# Fitting a nanobody to a DUF4279 domain

The chemical problem at this site was to satisfy two kinds of surface at once. The target, a DUF4279 domain-containing protein from Myxococcaceae, presented strands with exposed aliphatic and aromatic side chains next to a loop rich in proline and charged residues. Burying the first kind is usually favorable, whereas burying polar groups costs energy unless new partners replace their water.

Target sequence: MIVGVLRVSSPAFDVKAFLTRFPGLEPETVWRRGEPRQPRGEHADSGFHRTIVEAETGGEAVAEASRALTAMGPALEELRRLAVPCVVDFGMFIGGARRFTGSLALSPGDLRWFAEQGVGVTVSAYPASDEEDAEPASH

Starting nanobody: QVQLVESGGGLVQSGDSLRLSCTASGRFLTINYMGWYRQAPGKRRELVADISSGGRTNYADSVKGRFTISRDNTKDTVYLQMNSLKPEDTAVYYCNALVAFGNADYWGKGTQVTVSS

Here is the predicted structure of the unmutated complex.
């Protein structure tokens, strides 16, 4: 199971003006520098995030990311012009009984393509919870 | 992708109690923190309380001793018990969840709490 989250943010990013110009982006969360954030503190930048990948395999995950980013072509071009960082964070659980290891394979062509879009790639691996990692309900 | 639905708001008198709830839904939910923020007219949104998946709680000073946050991880639900309500507690209360994947946070649409004197 792989979840890919697009995150677009920078300290100087005028996220509201940008989203007004590109209304089809449909971000899941938008924040502005100085707004509160969990667990505490304030956002140091302005930005948005959106889940663009929910896939069973690494190959499916890369293909889904490519399709979503292609559909955002004009927005990505403007983000490159504005020099606003864009990253897809591919997250997976590993090390558990269901799946001990996981992989995300990016060919040289894939790497070149993401670079051409101006989109960075992060892979985040989380320890799979087993019964001893489960936390009890608080009441 | 992740939806947060609040309930339990309303109009009450000073000194009354209310209980808010918020349920998260979506695929692949692993939620690190759930919590409540509030925003009164003309004010910035502020933290009220949050709770980690491990049950560690944090409260704003203005609500300590009056509000209690709790969480049912099997239902992906957070509760806010609000006792001894004051007119100053009048605000829109927003649920927030910080999920593991992408370190992404999600917001509910909010529920109004109005405390008349």
């Amino acid at each position: 199971m792989i979840v890919g989250v697009l995150r677009v943010s920078s300290p100087a990013f005028d996220v509201k003006a940008f989203l007004t110009r590109f209304p089809g982006l449909e971000p899941e969360t938008v924040w502005r520098r100085g707004e509160p954030r969990q667990p505490r503190g304030e956002h140091a930048d302005s930005g948005f995030h959106r889940t663009i990948v929910e896939a069973e395999t690494g190959g499916e995950a890369v293909a889904e990311a490519s399709r979503a980013l292609t559909a955002m072509g004009p927005a990505l071009e403007e983000l490159r012009r504005l020099a606003v960082p864009c990253v897809v964070d591919f997250g997976m659980f590993i090390g558990g009984a269901r799946r001990f290891t996981g992989s995300l394979a990016l060919s040289p062509g894939d790497l070149r393509w993401f670079a051409e879009q101006g989109v960075g790639v992060t892979v985040s691996a989380y320890p799979a919870s087993d019964e001893e990692d489960a936390e009890p309900a608080s009441h | 992708q992740v939806q947060l639905v609040e309930s339990g708001g309303g109009l009450v008198q000073s000194g009354d109690s209310l209980r808010l709830s918020c349920t998260a839904s979506g695929r692949f939910l692993t939620i690190n923190y759930m919590g409540w923020y509030r925003q009164a007219p003309g004010k910035r949104r502020e933290l009220v309380a949050d709770i980690s998946s491990g049950g560690r709680t944090n409260y704003a000073d203005s609500v300590k001793g009056r509000f209690t946050i709790s969480r049912d991880n099997t239902k992906d639900t957070v509760y806010l018990q609000m006792n001894s309500l004051k007119p100053e507690d009048t605000a829109v209360y927003y649920c927030n969840a910080l999920v593991a994947f992408g370190n992404a946070d999600y917001w509910g649409k909010g529920t109004q709490v109005t405390v008349s004197s």

Numbering runs sequentially along each chain, without an antibody scheme. All structures and binding outcomes here were computed, and none was measured. Each design was built on the running best and compared with it.

## Y33W

Our calculations indicated that Y33W was roughly neutral toward complex formation. The binder's Y33, in CDR1, rested against target P39, and tryptophan did the same. Proline stacks well against aromatic faces, so either ring presumably sufficed. The starting design remained the running best.

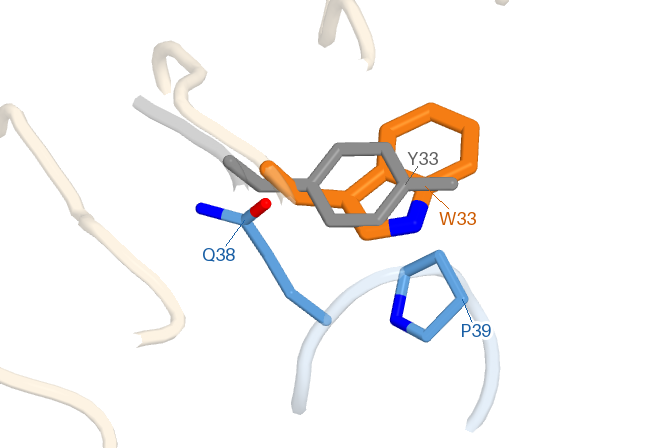
Y33W beside target Q38 and P39, with the old side chain in gray, the new one in orange and target residues in blue. In every panel, a dashed line is a polar contact in that particular model; some don't hold up in repeat predictions, and the text doesn't count them.

## Y33L and S53E

Following Y33L and S53E, the complex showed severely impaired predicted binding. Leucine removed the aromatic face against target P39, while glutamate added charge at a CDR2 position with no stable target contact. The model could not place this variant reliably, and either mutation could have been responsible. Neither was kept.

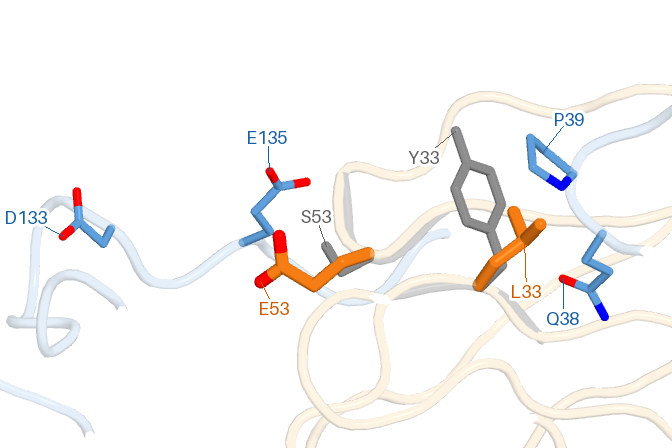
Y33L and S53E laid onto the earlier design's pose, with target Q38, P39, D133 and E135.

## T30N

Predicted affinity after T30N turned out lower. In CDR1, T30 had leaned on target F93, and the asparagine variant had no dependable binding geometry. Threonine's methyl group plausibly suited that ring better than a polar amide did, and T30 stayed.

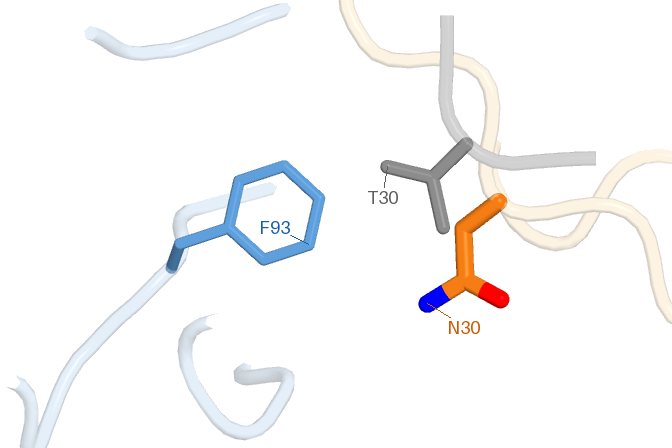
T30N beside target F93.

## T30W and A104V

The takeaway for T30W with A104V was that modelled binding deteriorated. Both enlarged small side chains that touched the target, T30 at F93 and CDR3's A104 at H49. Crowding was a reasonable suspicion, but the resulting placement was uncertain and the two effects could not be separated. Both were dropped.

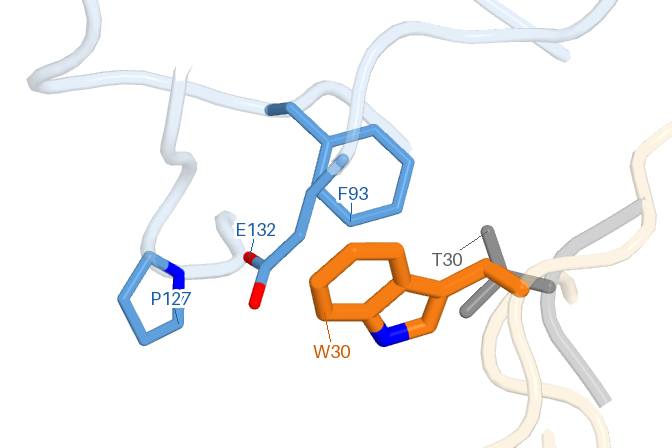
T30W with target F93, P127 and E132.

## A97N

Relative to the running best, A97N greatly weakened the predicted association and was discarded. A97, near the base of CDR3, only grazed target Q38, so lost contact hardly explained the result. A larger, polar side chain may have disturbed the loop's footing, although no reliable complex emerged to check.

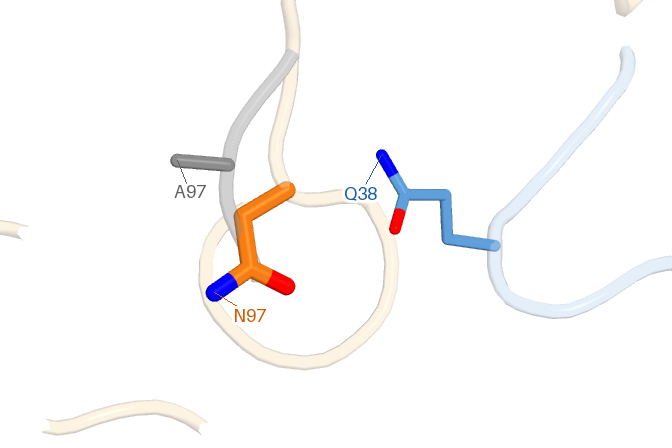
A97N laid onto the earlier design's pose, near target Q38.

## R27Y

The calculations indicated that R27Y strongly disfavored complex formation. CDR1's R27 brushed target M1, E54 and E56, while the tyrosine variant could not be positioned with confidence. Arginine may have supplied attraction to those glutamates even without close contact, and it was retained.

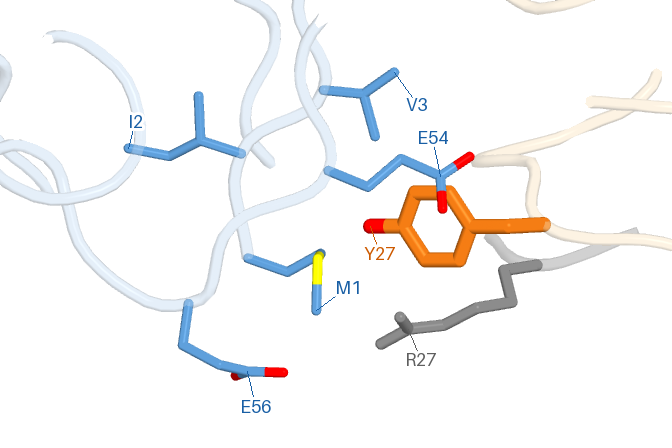
R27Y laid onto the earlier design's pose, with target M1, I2, V3, E54 and E56.

## G102I

With G102I, the complex showed much poorer computed binding and no settled geometry. The backbone of CDR3's G102 had hydrogen-bonded to target R7. Glycine permits tight turns that a branched isoleucine resists, so the mutation may have distorted the loop or simply lacked room. Glycine stayed.

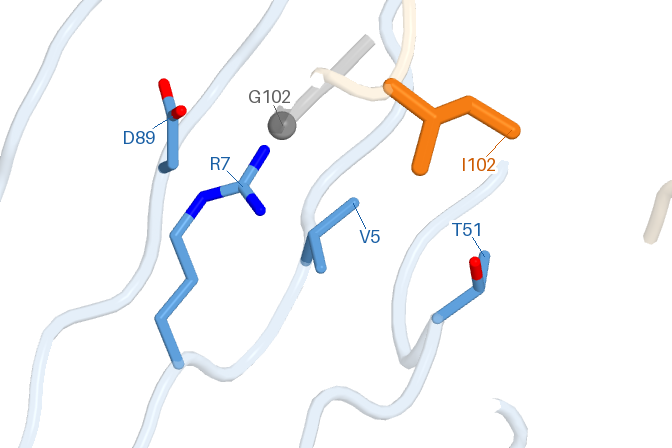
G102I with target V5, R7, T51 and D89.

## N58Y

Predicted affinity following N58Y came out higher, making this the running best. Neither asparagine nor tyrosine at this CDR2 position touched the target consistently. Elsewhere, binder Y33 gained packing against target Q38, while binder R44 lost its salt bridge to target E42. These shifts suggested a small repositioning but did not clearly explain the gain.

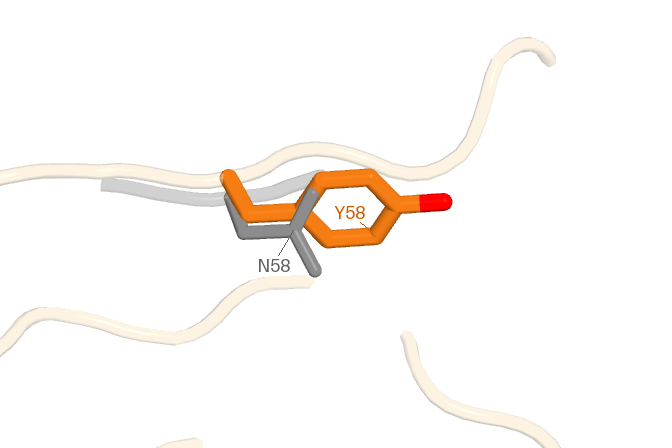
N58Y, with no target residue close enough to be drawn.

## D50N

For D50N, the upshot was that predicted binding deteriorated sharply. D50, in CDR2, made only glancing contact with target Q38 and P39. Asparagine preserved its size and removed its charge, yet the variant had no trustworthy placement. Such faint contacts offered little explanation, and the mutation was set aside.

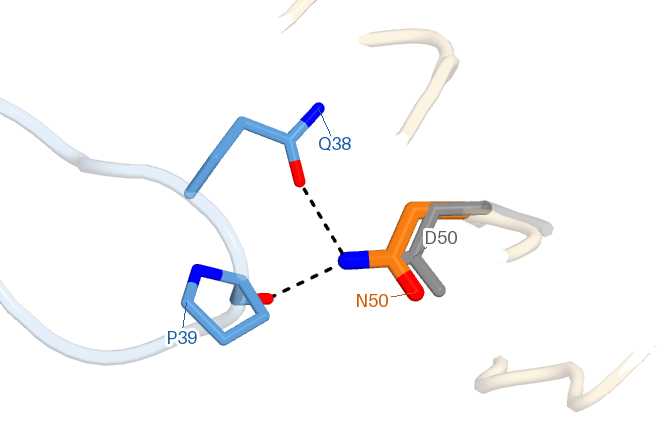
D50N near target Q38 and P39.

## L98N

Against the running best, L98N weakened the modelled association considerably and was rejected. CDR3's L98 had packed against target Q38. An amide could in principle hydrogen-bond to glutamine, but no convincing complex formed, suggesting that leucine's nonpolar surface mattered more.

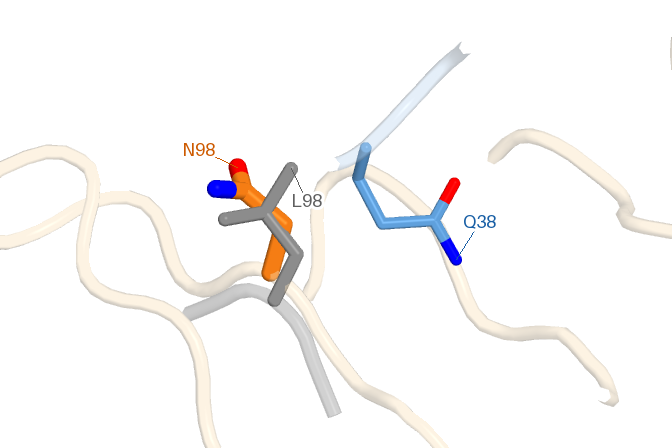
L98N beside target Q38.

## L98S

Our calculations indicated that L98S heavily disfavored complex formation. Serine was smaller and more polar than the leucine against target Q38, and the binder's placement was again unresolved. Together with L98N, this pointed to a need for hydrophobic bulk, so L98 remained.

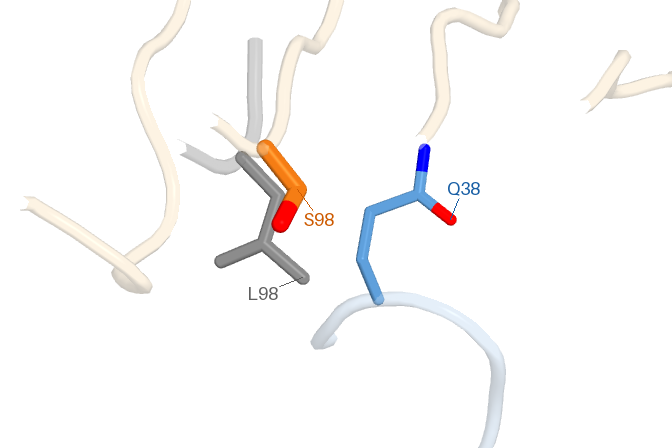
L98S beside target Q38.

## D50N and A100L

Following D50N with A100L, the complex showed badly impaired predicted binding. Before the change, D50 skimmed target Q38 and P39, and the backbone of CDR3's A100 hydrogen-bonded to target Y126. Afterward, no contacts could be assigned reliably. Since D50N had already fared poorly alone, the discarded pair said little about leucine.

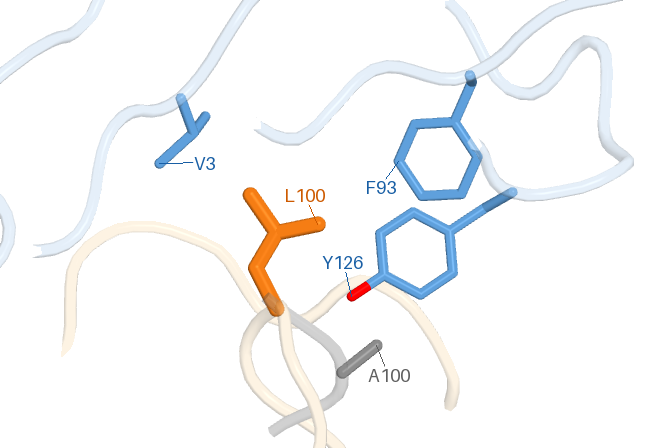
A100L in the double mutant, with target V3, F93 and Y126.

## A100L

With A100L alone, computed affinity turned out higher. Alanine's backbone hydrogen bond to target Y126 gave way to leucine packing against both F93 and Y126, and binder R45's contact with target P36, seen in the starting design, reappeared. Covering those aromatic rings probably repaid the lost bond. This became the running best and implicated D50N in the preceding loss.

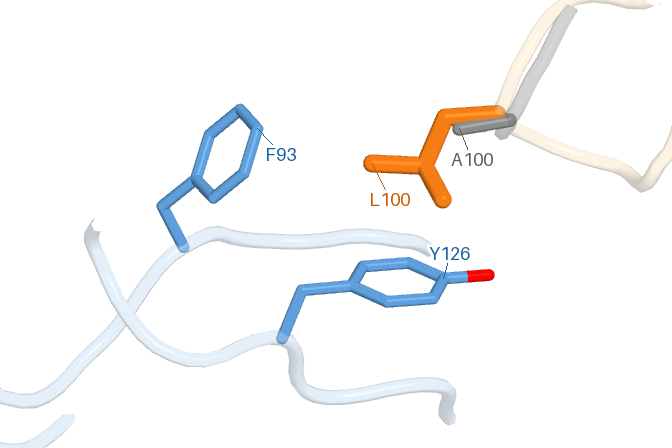
A100L beside target F93 and Y126.

## A104G

The takeaway for A104G was a steep drop in predicted binding. Alanine had nestled against target H49, whereas the glycine variant lacked a well-defined bound position. Removing the methyl group likely cost packing and may also have loosened CDR3. Alanine was kept.

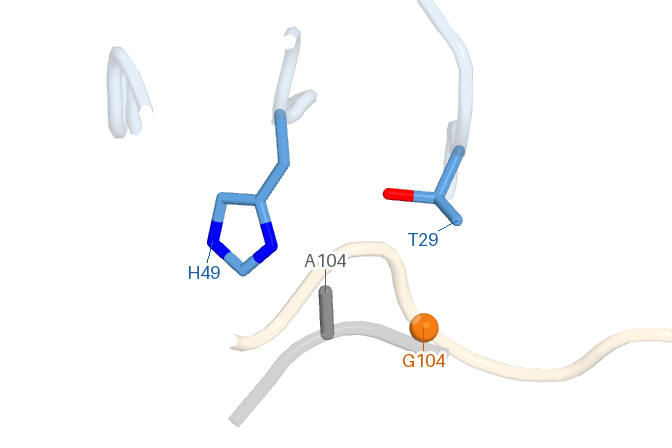
A104G with target T29 and H49.

## D50N and V99T

Relative to the running best, D50N with V99T strengthened the predicted association, and both were carried forward. In the design carrying A100L, D50 formed a salt bridge with target R40. N50 instead hydrogen-bonded to Q38 and the backbone of P39, making use of an amide's ability to donate as well as accept. Binder D105 gained a salt bridge to target R37 and a hydrogen bond to H43, and binder W107 settled against target P36.

Neither valine nor threonine at CDR3 position 99 made steady target contact. Yet V99T was the only difference from the earlier D50N and A100L design, so it turned the prediction around in that background, perhaps by influencing the loop's shape. It was never tested without D50N.

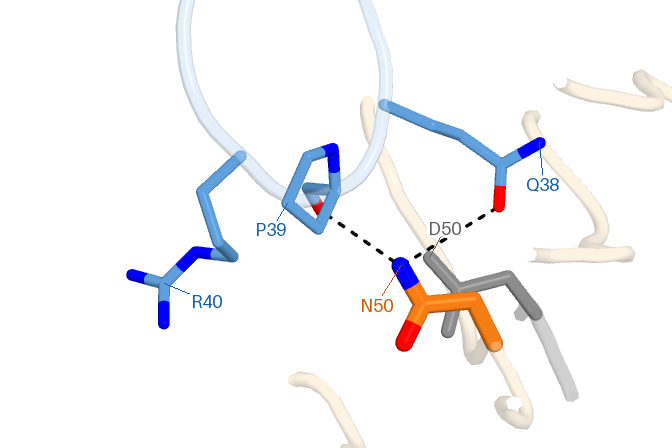
D50N with target Q38, P39 and R40.

## The resulting nanobody

The overall best carried D50N, N58Y, V99T and A100L. It was predicted to bind far better than the start, with a confidently modelled interface.

Final sequence: QVQLVESGGGLVQSGDSLRLSCTASGRFLTINYMGWYRQAPGKRRELVANISSGGRTYYADSVKGRFTISRDNTKDTVYLQMNSLKPEDTAVYYCNALTLFGNADYWGKGTQVTVSS

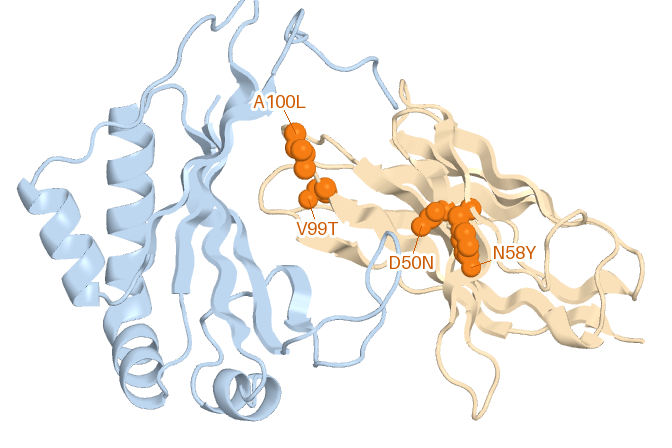
The whole final complex, with the target in pale blue, the binder in pale orange and side chains that differ from the start as orange spheres.

## What this target wants from a binder

On the strands, the predictions favored hydrophobic cover. Binder L100 and F101 shared target F93 and Y126, with F101 also reaching V3, G91 and M92. Small T30 suited the contact with F93, while A104 and Y106 met H49. Nearby, binder F28 lay against target M1 and E54, and positively charged R27 paired with E54.

Along the target loop from P36 to H43, the predictions favored packing combined with well-placed polar groups. That meant an aromatic at binder position 33 against P39, leucine at 98 against Q38, and hydrogen bonds to Q38 from Y37 and N96. Binder R45 and W107 covered P36, and Y58 ultimately rested on R40. Binder D105 and R44 supplied opposite charges for target R37 and E42, respectively. Several of these positions were never varied, so their roles rested on modelled contacts alone.

The predictions argued against polar replacements at binder positions 30, 97 and 98, tyrosine in place of R27, isoleucine at G102 and removal of A104's methyl group. They favored asparagine at 50 only with threonine at 99, in a binder already carrying Y58 and L100.